Scientist: The target is an aspartyl protease from Verrucomicrobiota, possibly just one domain: MNTDKDSAAKPQPERGHSCPQQRASDPMTTRIRVQNWLDAELIAVGSRKEKPRAVEIDALVDTGAVKFYLKSSVIRQLGLRPIGEIKSRTMSDRAEMRKVFSPVSLEIQGRTGRFDVVEVPDSIPNIVGQIPLEDMDWVVDCRNQKLIPNPEHKHGELSDEF

The starting minibinder is: NKNVDKGFKILKKLLKRILSSYSSELSEDSIKDSKKYMKKLLKKFRKKHAGKLKGDENDEEFEEIILDVGDMVLEFYSEIMRRRR

Predicted complex (target, then binder):
């Protein structure tokens, strides 16, 4: 039984999870701007005259979550429409169906992307998961509790395909 | 009906914008199928609103029509996203 280097299954958390510091004492949040994508499209073709419905709010940065999640109240404020459902286990370790809503334009620190929204109850924070972070090429700096540009991508290799 | 004609033009513009925005991420067959789906949605729009008569146009009717435009745009968007994979 010996020094299997794999047995150095060190207590290190799994890769892609939230920072241990973040979990223990200081959850990382970031300011986000969220805009109804359909409103903006209707403006672009001259149909809508009012500004796109939009909010500027805080969201938890959680690399252990996959998608983009918004509270029910925020979804209503933005006027998003249901487009489907997905199974989710993150909340209670039970498989639950969660509603998916029409896409938003999401801006974090000047980078933007378009994402469908998974609804969570108002008791759960808004969450930016790994898909939006990767799409915008953000990296979590655990020590400084910041989203920083991916230092490995000097040539603007952002995957912000429209 | 003027509201229906306006709504049809808006829907067509939006569907074309969406397809154009994602065409580089789609195969030729997917683009062809998406154009067929676009035509199907435009026909569905005309059929759904065929009973709206000239002279009954009002703002509430137009709002109803624009809601349907939005729903069909989202339906098309979802179909395009499925085809990207």
């Amino acid at each position: 039984m010996n020094t299997d280097k794999d047995s150095a299954a060190k207590p290190q958390p799994e890769r892609g999870h939230s920072c241990p510091q973040q979990r223990a004492s200081d959850p990382m949040t970031t300011r986000i701007r969220v805009q109804n994508w359909l409103d903006a499209e209707l403006i672009a073709v001259g149909s809508r005259k009012e500004k796109p419905r939009a909010v500027e709010i805080d969201a938890l940065v959680d690399t252990g979550a996959v998608k983009f999640y918004l509270k029910s109240s925020v979804i209503r404020q933005l006027g998003l429409r249901p487009i489907g459902e997905i199974k989710s286990r993150t909340m209670s370790d039970r498989a639950e169906m969660r509603k998916v809503f029409s896409p938003v334009s999401l801006e974090i620190q000047g980078r933007t992307g378009r994402f469908d929204v998974v609804e969570v109850p108002d008791s759960i924070p808004n969450i930016v998961g790994q898909i939006p972070l990767e799409d915008m090429d953000w990296v979590v700096d655990c020590r400084n509790q910041k989203l920083i540009p991916n230092p490995e991508h000097k040539h603007g290799e952002l995957s912000d395909e429209f | 009906n003027k509201n229906v004609d306006k709504g049809f033009k808006i829907l067509k513009k939006l569907l074309k914008r969406i397809l154009s925005s994602y065409s580089s991420e789609l195969s030729e067959d997917s683009i062809k199928d998406s154009k067929k789906y676009m035509k199907k949605l435009l026909k569905k729009f005309r059929k759904k609103h065929a009973g709206k008569l000239k002279g009954d146009e009002n703002d509430e009717e137009f709002e109803e029509i624009i809601l349907d435009v939005g729903d069909m745009v989202l339906e098309f968007y979802s179909e395009i996203m499925r085809r990207r994979r």

Colleague: All structures and binding outcomes here are computed, with no experiment behind them.

Scientist: Take S21P, L74Y and Y77A. Binder Ser21 grazes target Phe162, Leu74 packs against target Leu38, Arg81 and Ser102, and Tyr77 against target Trp37, Pro103 and Arg114. Does predicted affinity improve?

Colleague: No, it is far poorer. The binder shifts, Tyr74 moves to target Pro103 and Asp116, and Ala77 only brushes Arg114. Lost packing and a proline straining the first helix may both contribute.

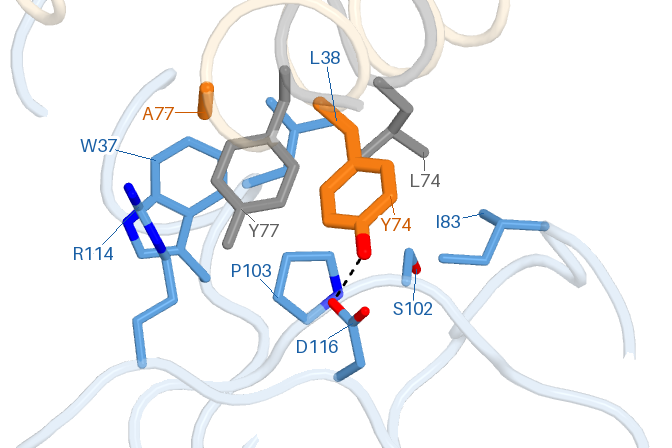
L74Y and Y77A near target Trp37, Leu38, Pro103 and Asp116, with old side chains gray, new ones orange and target residues blue. Dashes in these pictures mark polar contacts in a single prediction; the description keeps to bonds found in a majority of the models.

Scientist: Back on the starting design, E25Y changes a glutamate with no steady contact, and L74D replaces the leucine against target Leu38. Is predicted binding unchanged?

Colleague: No, it drops sharply. Tyr25 finds no partner, and Asp74 only skims the target. A charged carboxylate probably suits that partly hydrophobic patch poorly.

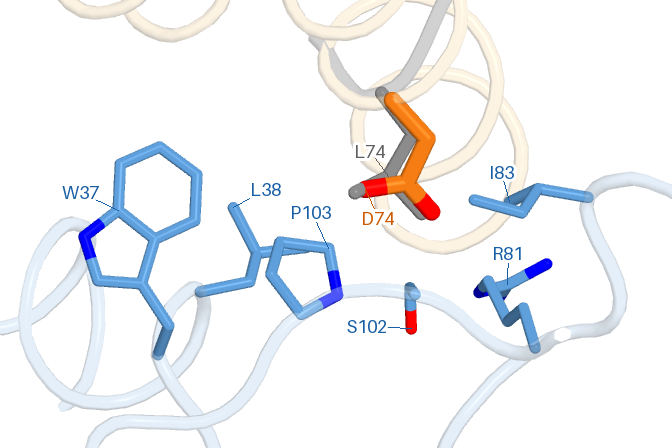
L74D beside target Leu38, Arg81, Ile83 and Ser102.

Scientist: Binder Arg17 forms a salt bridge with target Glu41, Tyr22 hydrogen-bonds to target Arg114, and Ile66 grazes target Ser47. What is the expected effect of R17Y, Y22N and I66M?

Colleague: They are expected to diminish binding greatly. The binder cannot be placed with confidence, so its new contacts are unknown. Giving up the charge pair is one possible cause.

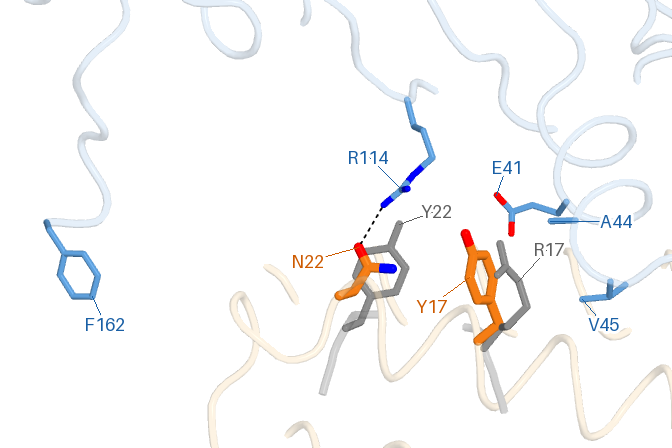
R17Y and Y22N with target Glu41, Val45 and Arg114.

Scientist: R17V and Y22G replace those same partners of target Glu41 and Arg114. Is this variant likely to keep, gain or lose binding?

Colleague: Likely to lose binding. Val17 barely reaches target Arg114, and Gly22 has no lasting contact. Binder Ser21 gains a hydrogen bond to Arg114, apparently too little to replace both original interactions.

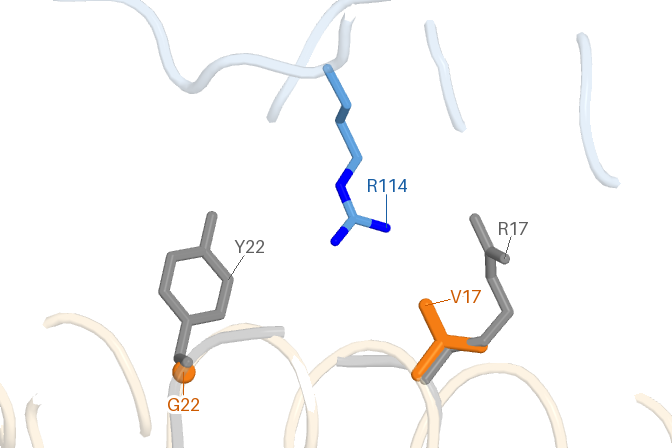
R17V and Y22G near target Arg114, with the old binder overlaid on the new pose.

Scientist: Binder Lys13 rests on target Val45, and Asp71 forms a salt bridge with target Arg81. Does modelled binding survive K13R and D71A intact?

Colleague: No, it weakens greatly. Arg13 still rests on Val45, while Ala71 contacts nothing steadily. The missing salt bridge is the likelier cause, though neither mutation appears alone.

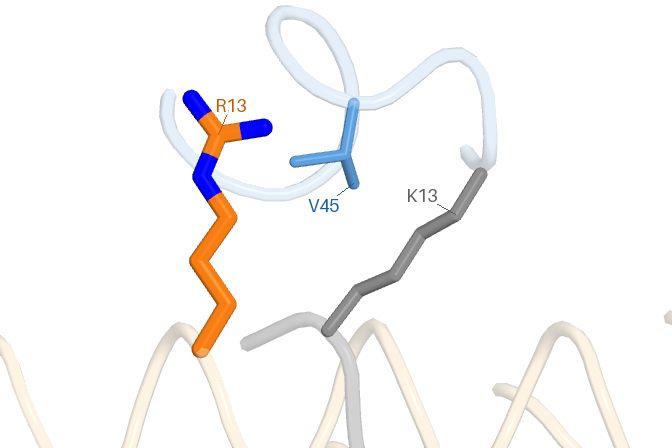
K13R beside target Val45.

Scientist: Binder Leu67 makes a backbone hydrogen bond to target Arg81, which Leu74 also packs against. Do L67H and L74K weaken or strengthen predicted binding?

Colleague: They weaken it greatly. The binder sits differently, with His67 disengaged and Lys74 against target Leu42. A positive charge is probably unwelcome in the spot beside Arg81.

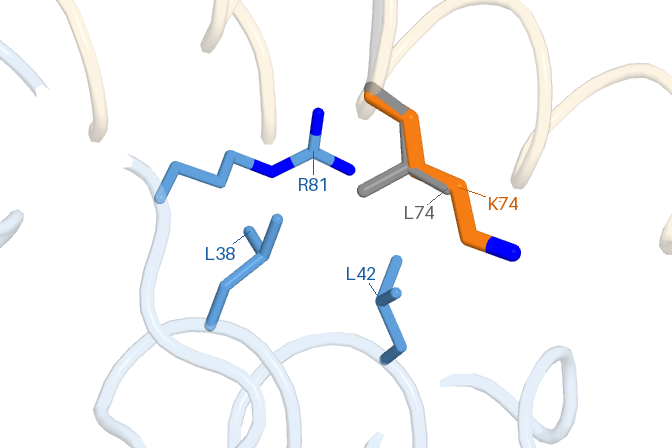
L74K with target Leu38, Leu42 and Arg81, the old binder overlaid on the new pose.

Scientist: Next are Y77L and M81F. Binder Tyr77 lies against target Trp37, Pro103 and Arg114, and Met81 has no steady contact. Is predicted affinity better than the starting design's?

Colleague: Yes, better, making this the best design so far. Leu77 keeps only Pro103, but Phe81 covers target Ile83, Gly84, Glu85, Ile86 and Val100. The binder shifts, and its Glu25 pairs with target Arg114. The ring's broad packing on these largely hydrophobic strands plausibly drives the gain, though Leu77 may help.

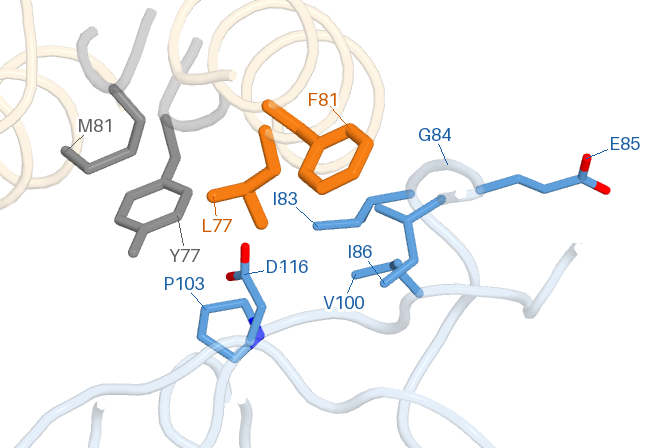
Y77L and M81F with target Ile83, Gly84, Glu85, Ile86, Val100 and Pro103.

Scientist: On that design, I18V shortens a residue packed against target Trp37, and E25W replaces the partner of target Arg114. Is predicted binding unchanged?

Colleague: No, it falls steeply. Val18 barely meets Trp37, and Trp25 has no steady partner. The binder shifts, and its Lys13 and Leu14 leave target Val45, so disturbed seating of the first helix may be responsible.

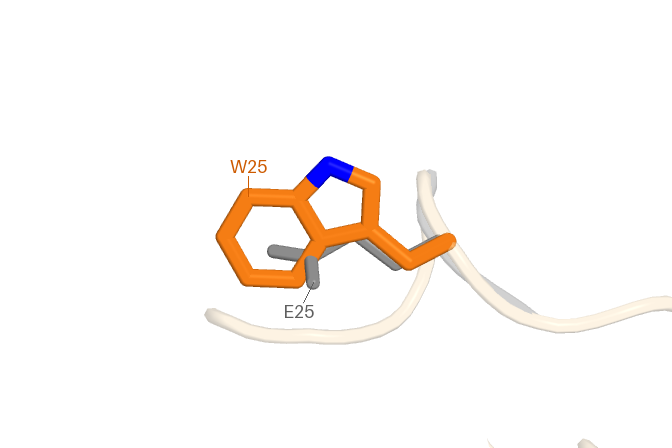
E25W, with the old binder overlaid on the new pose and no target residue close enough to draw.

Scientist: What is the expected effect of E25S and I66V, given that binder Glu25 pairs with target Arg114 and Ile66 grazes target Ser47?

Colleague: They are expected to diminish binding. Val66 packs against target Leu42 and Ser47, but Ser25 is disengaged. Binder Leu14 also loses target Leu42 and Val45, which may outweigh the added packing.

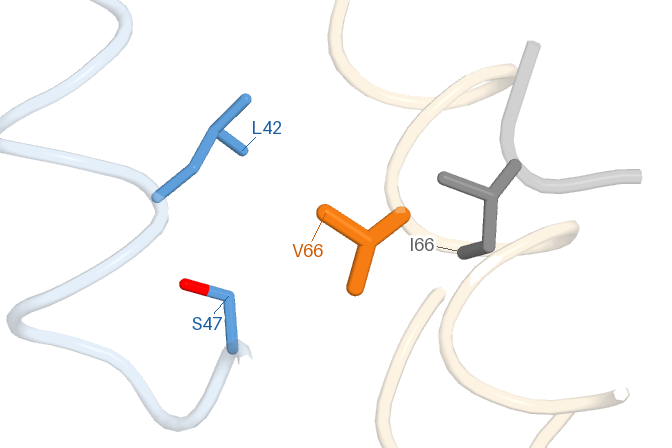
I66V beside target Leu42 and Ser47.

Scientist: Binder Leu14 lies on target Glu41, Leu42 and Val45, while Leu74 now packs only against target Arg81. Is the L14H and L74Y variant likely to keep, gain or lose binding?

Colleague: Likely to lose it. Tyr74 adds target Leu38 and Ser102, but His14 lets go of Val45. A polar ring may suit that hydrophobic stretch of helix less well than leucine.

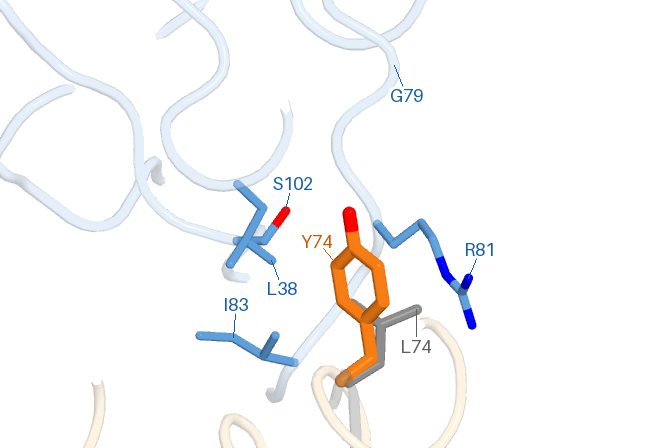
L74Y with target Leu38, Arg81, Ile83 and Ser102.

Scientist: Does modelled binding survive E25W and V73N? Binder Glu25 pairs with target Arg114, and Val73 packs against target Leu38.

Colleague: No, it weakens severely, and no reliable placement emerges. Asparagine is a poor chemical match for leucine, but Trp25 could be equally responsible.

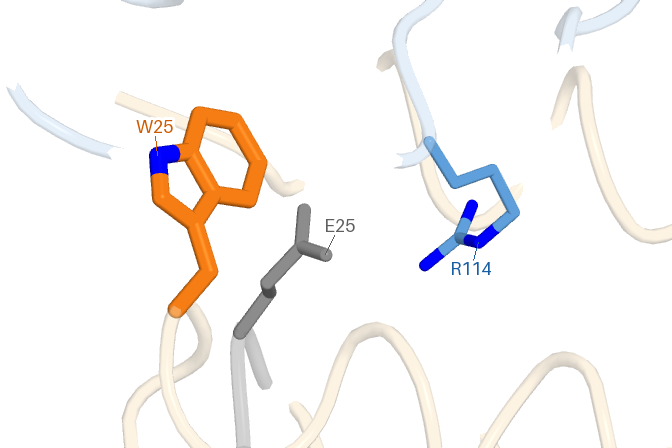
E25W near target Arg114.

Scientist: E25R reverses the charge facing target Arg114, and L74Y enlarges the residue against target Arg81. Do they weaken or strengthen predicted binding?

Colleague: They weaken it. Arg25 lies against target Glu161 and Phe162 instead, perhaps repelled by Arg114. Tyr74 again adds Leu38 and Ser102, but binder Leu14 loses target Leu42 and Val45, a possible cost.

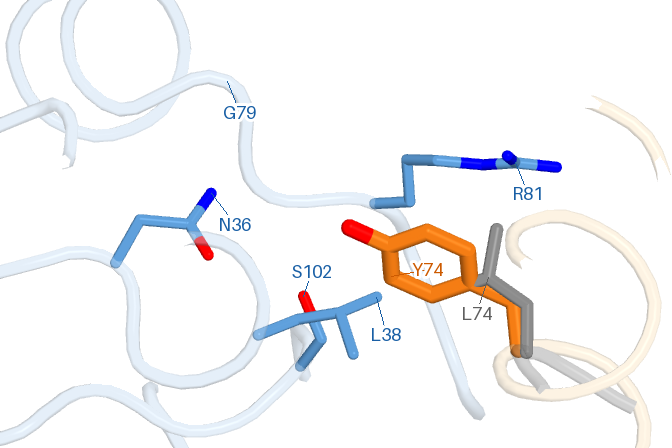
L74Y with target Asn36, Leu38, Arg81 and Ser102.

Scientist: Consider Y22K, S78I and F81Y. Binder Tyr22 packs against and hydrogen-bonds to target Arg114, Ser78 touches target Ile83 and hydrogen-bonds to its backbone, and Phe81 covers the strands there. Does predicted affinity beat the best design so far?

Colleague: No, it is poorer. Lys22 forms a salt bridge with target Asp116, Ile78 keeps the packing but loses the hydrogen bond, and Tyr81 loses target Glu85. The binder shifts, and its Leu14 again leaves target Leu42 and Val45. The new charge pair apparently cannot compensate.

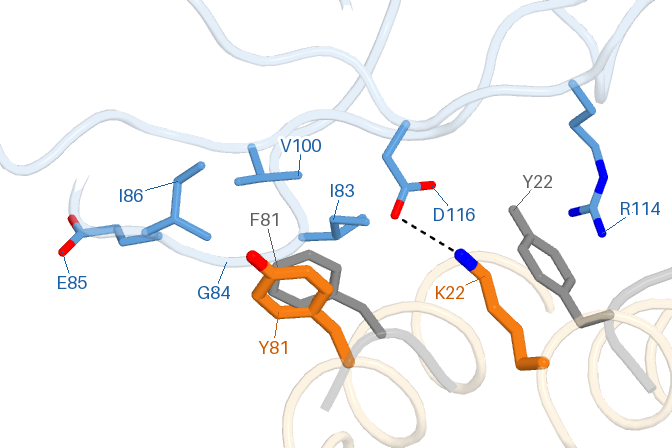
F81Y and Y22K with target Ile83, Glu85, Ile86, Val100, Arg114 and Asp116.

Scientist: Binder Ile18 packs against target Trp37, and Leu74 against target Arg81. Do I18T and L74I leave predicted binding unchanged?

Colleague: No, it goes up, and this becomes the best design so far. Ile74 reaches target Leu38 as well as Arg81, and binder Tyr22 gains a hydrogen bond to target Asp116. Thr18 only brushes Trp37 and binder Glu25 loses its salt bridge, so neither original contact seems essential. Isoleucine's branched shape may fit this patch better, though its effect isn't isolated.

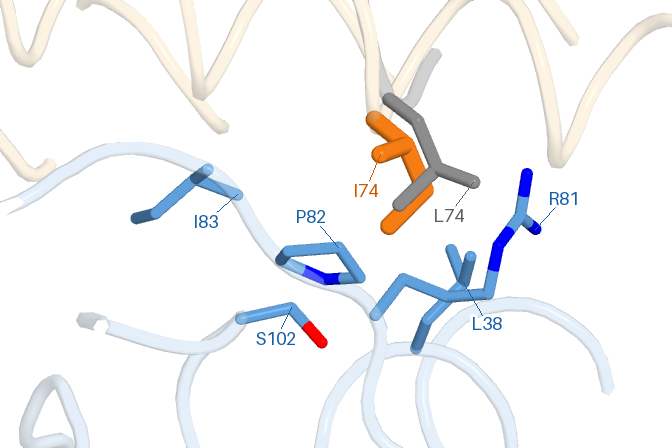
L74I with target Leu38, Arg81, Pro82, Ile83 and Ser102.

Scientist: Building on that, what is the expected effect of K44E, A50K and R85Q? Binder Lys44 and Ala50 have no steady target contact, while Arg85 hydrogen-bonds to target Glu85's backbone and packs against target Ile86.

Colleague: They are expected to enhance binding, so all three stay. Glu44 and Lys50 remain off the interface, and Gln85 merely grazes target Ile86. The contacts don't explain this gain.

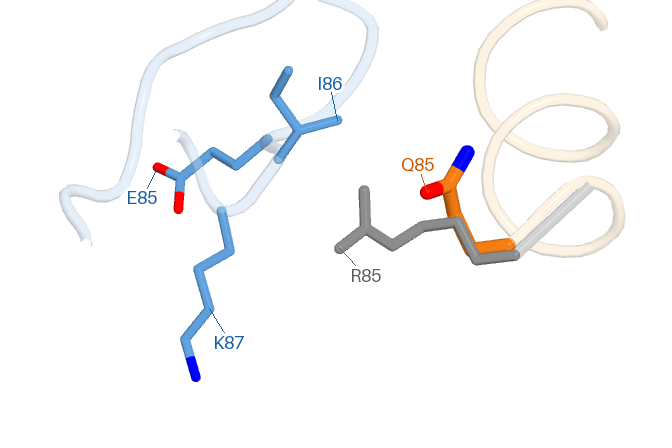
R85Q near target Glu85, Ile86 and Lys87.

Scientist: Which design is best overall?

Colleague: This last variant, carrying I18T, K44E, A50K, L74I, Y77L, M81F and R85Q. Its interface is modelled confidently, and it is predicted to bind far better than the start: NKNVDKGFKILKKLLKRTLSSYSSELSEDSIKDSKKYMKKLLKEFRKKHKGKLKGDENDEEFEEIILDVGDMVIEFLSEIFRRRQ

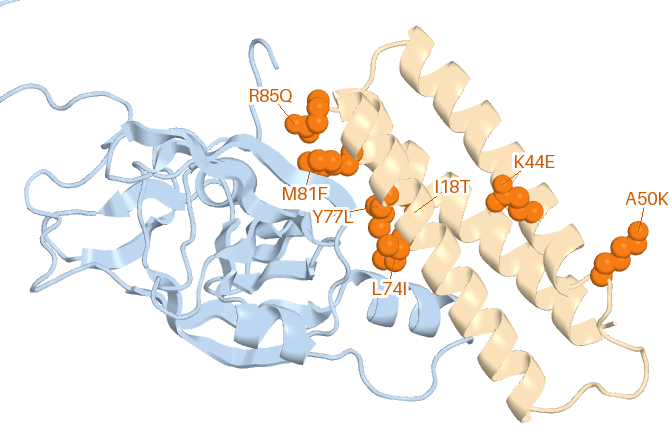
The final complex, target pale blue and binder pale orange, with side chains that differ from the start as orange spheres.

Scientist: What does this target want from a binder?

Colleague: The predictions favor hydrophobic packing flanked by matched charges. On the binder's third helix, that means phenylalanine at 81 over target Ile83 to Ile86 and Val100, and aliphatic residues at 73, 74 and 77 against target Leu38, Arg81 and Pro103. Binder Ser78 offers a hydroxyl to target Ile83's backbone, while binder Asp71 and Arg84 pair with target Arg81 and Asp116.

On the first helix, they favor Lys13 and Leu14 against target Val45, a positive Arg17 facing target Glu41, and Tyr22 packing on target Arg114 while hydrogen-bonding to Asp116.

They disfavor charge or tyrosine at binder position 74, polar replacements at 14 or 73, proline at 21, and removal of Arg17 or Asp71. Every variant replacing binder Glu25 also fares worse, although its salt bridge seems dispensable. Because mutations always come in groups, each single-position preference remains an inference.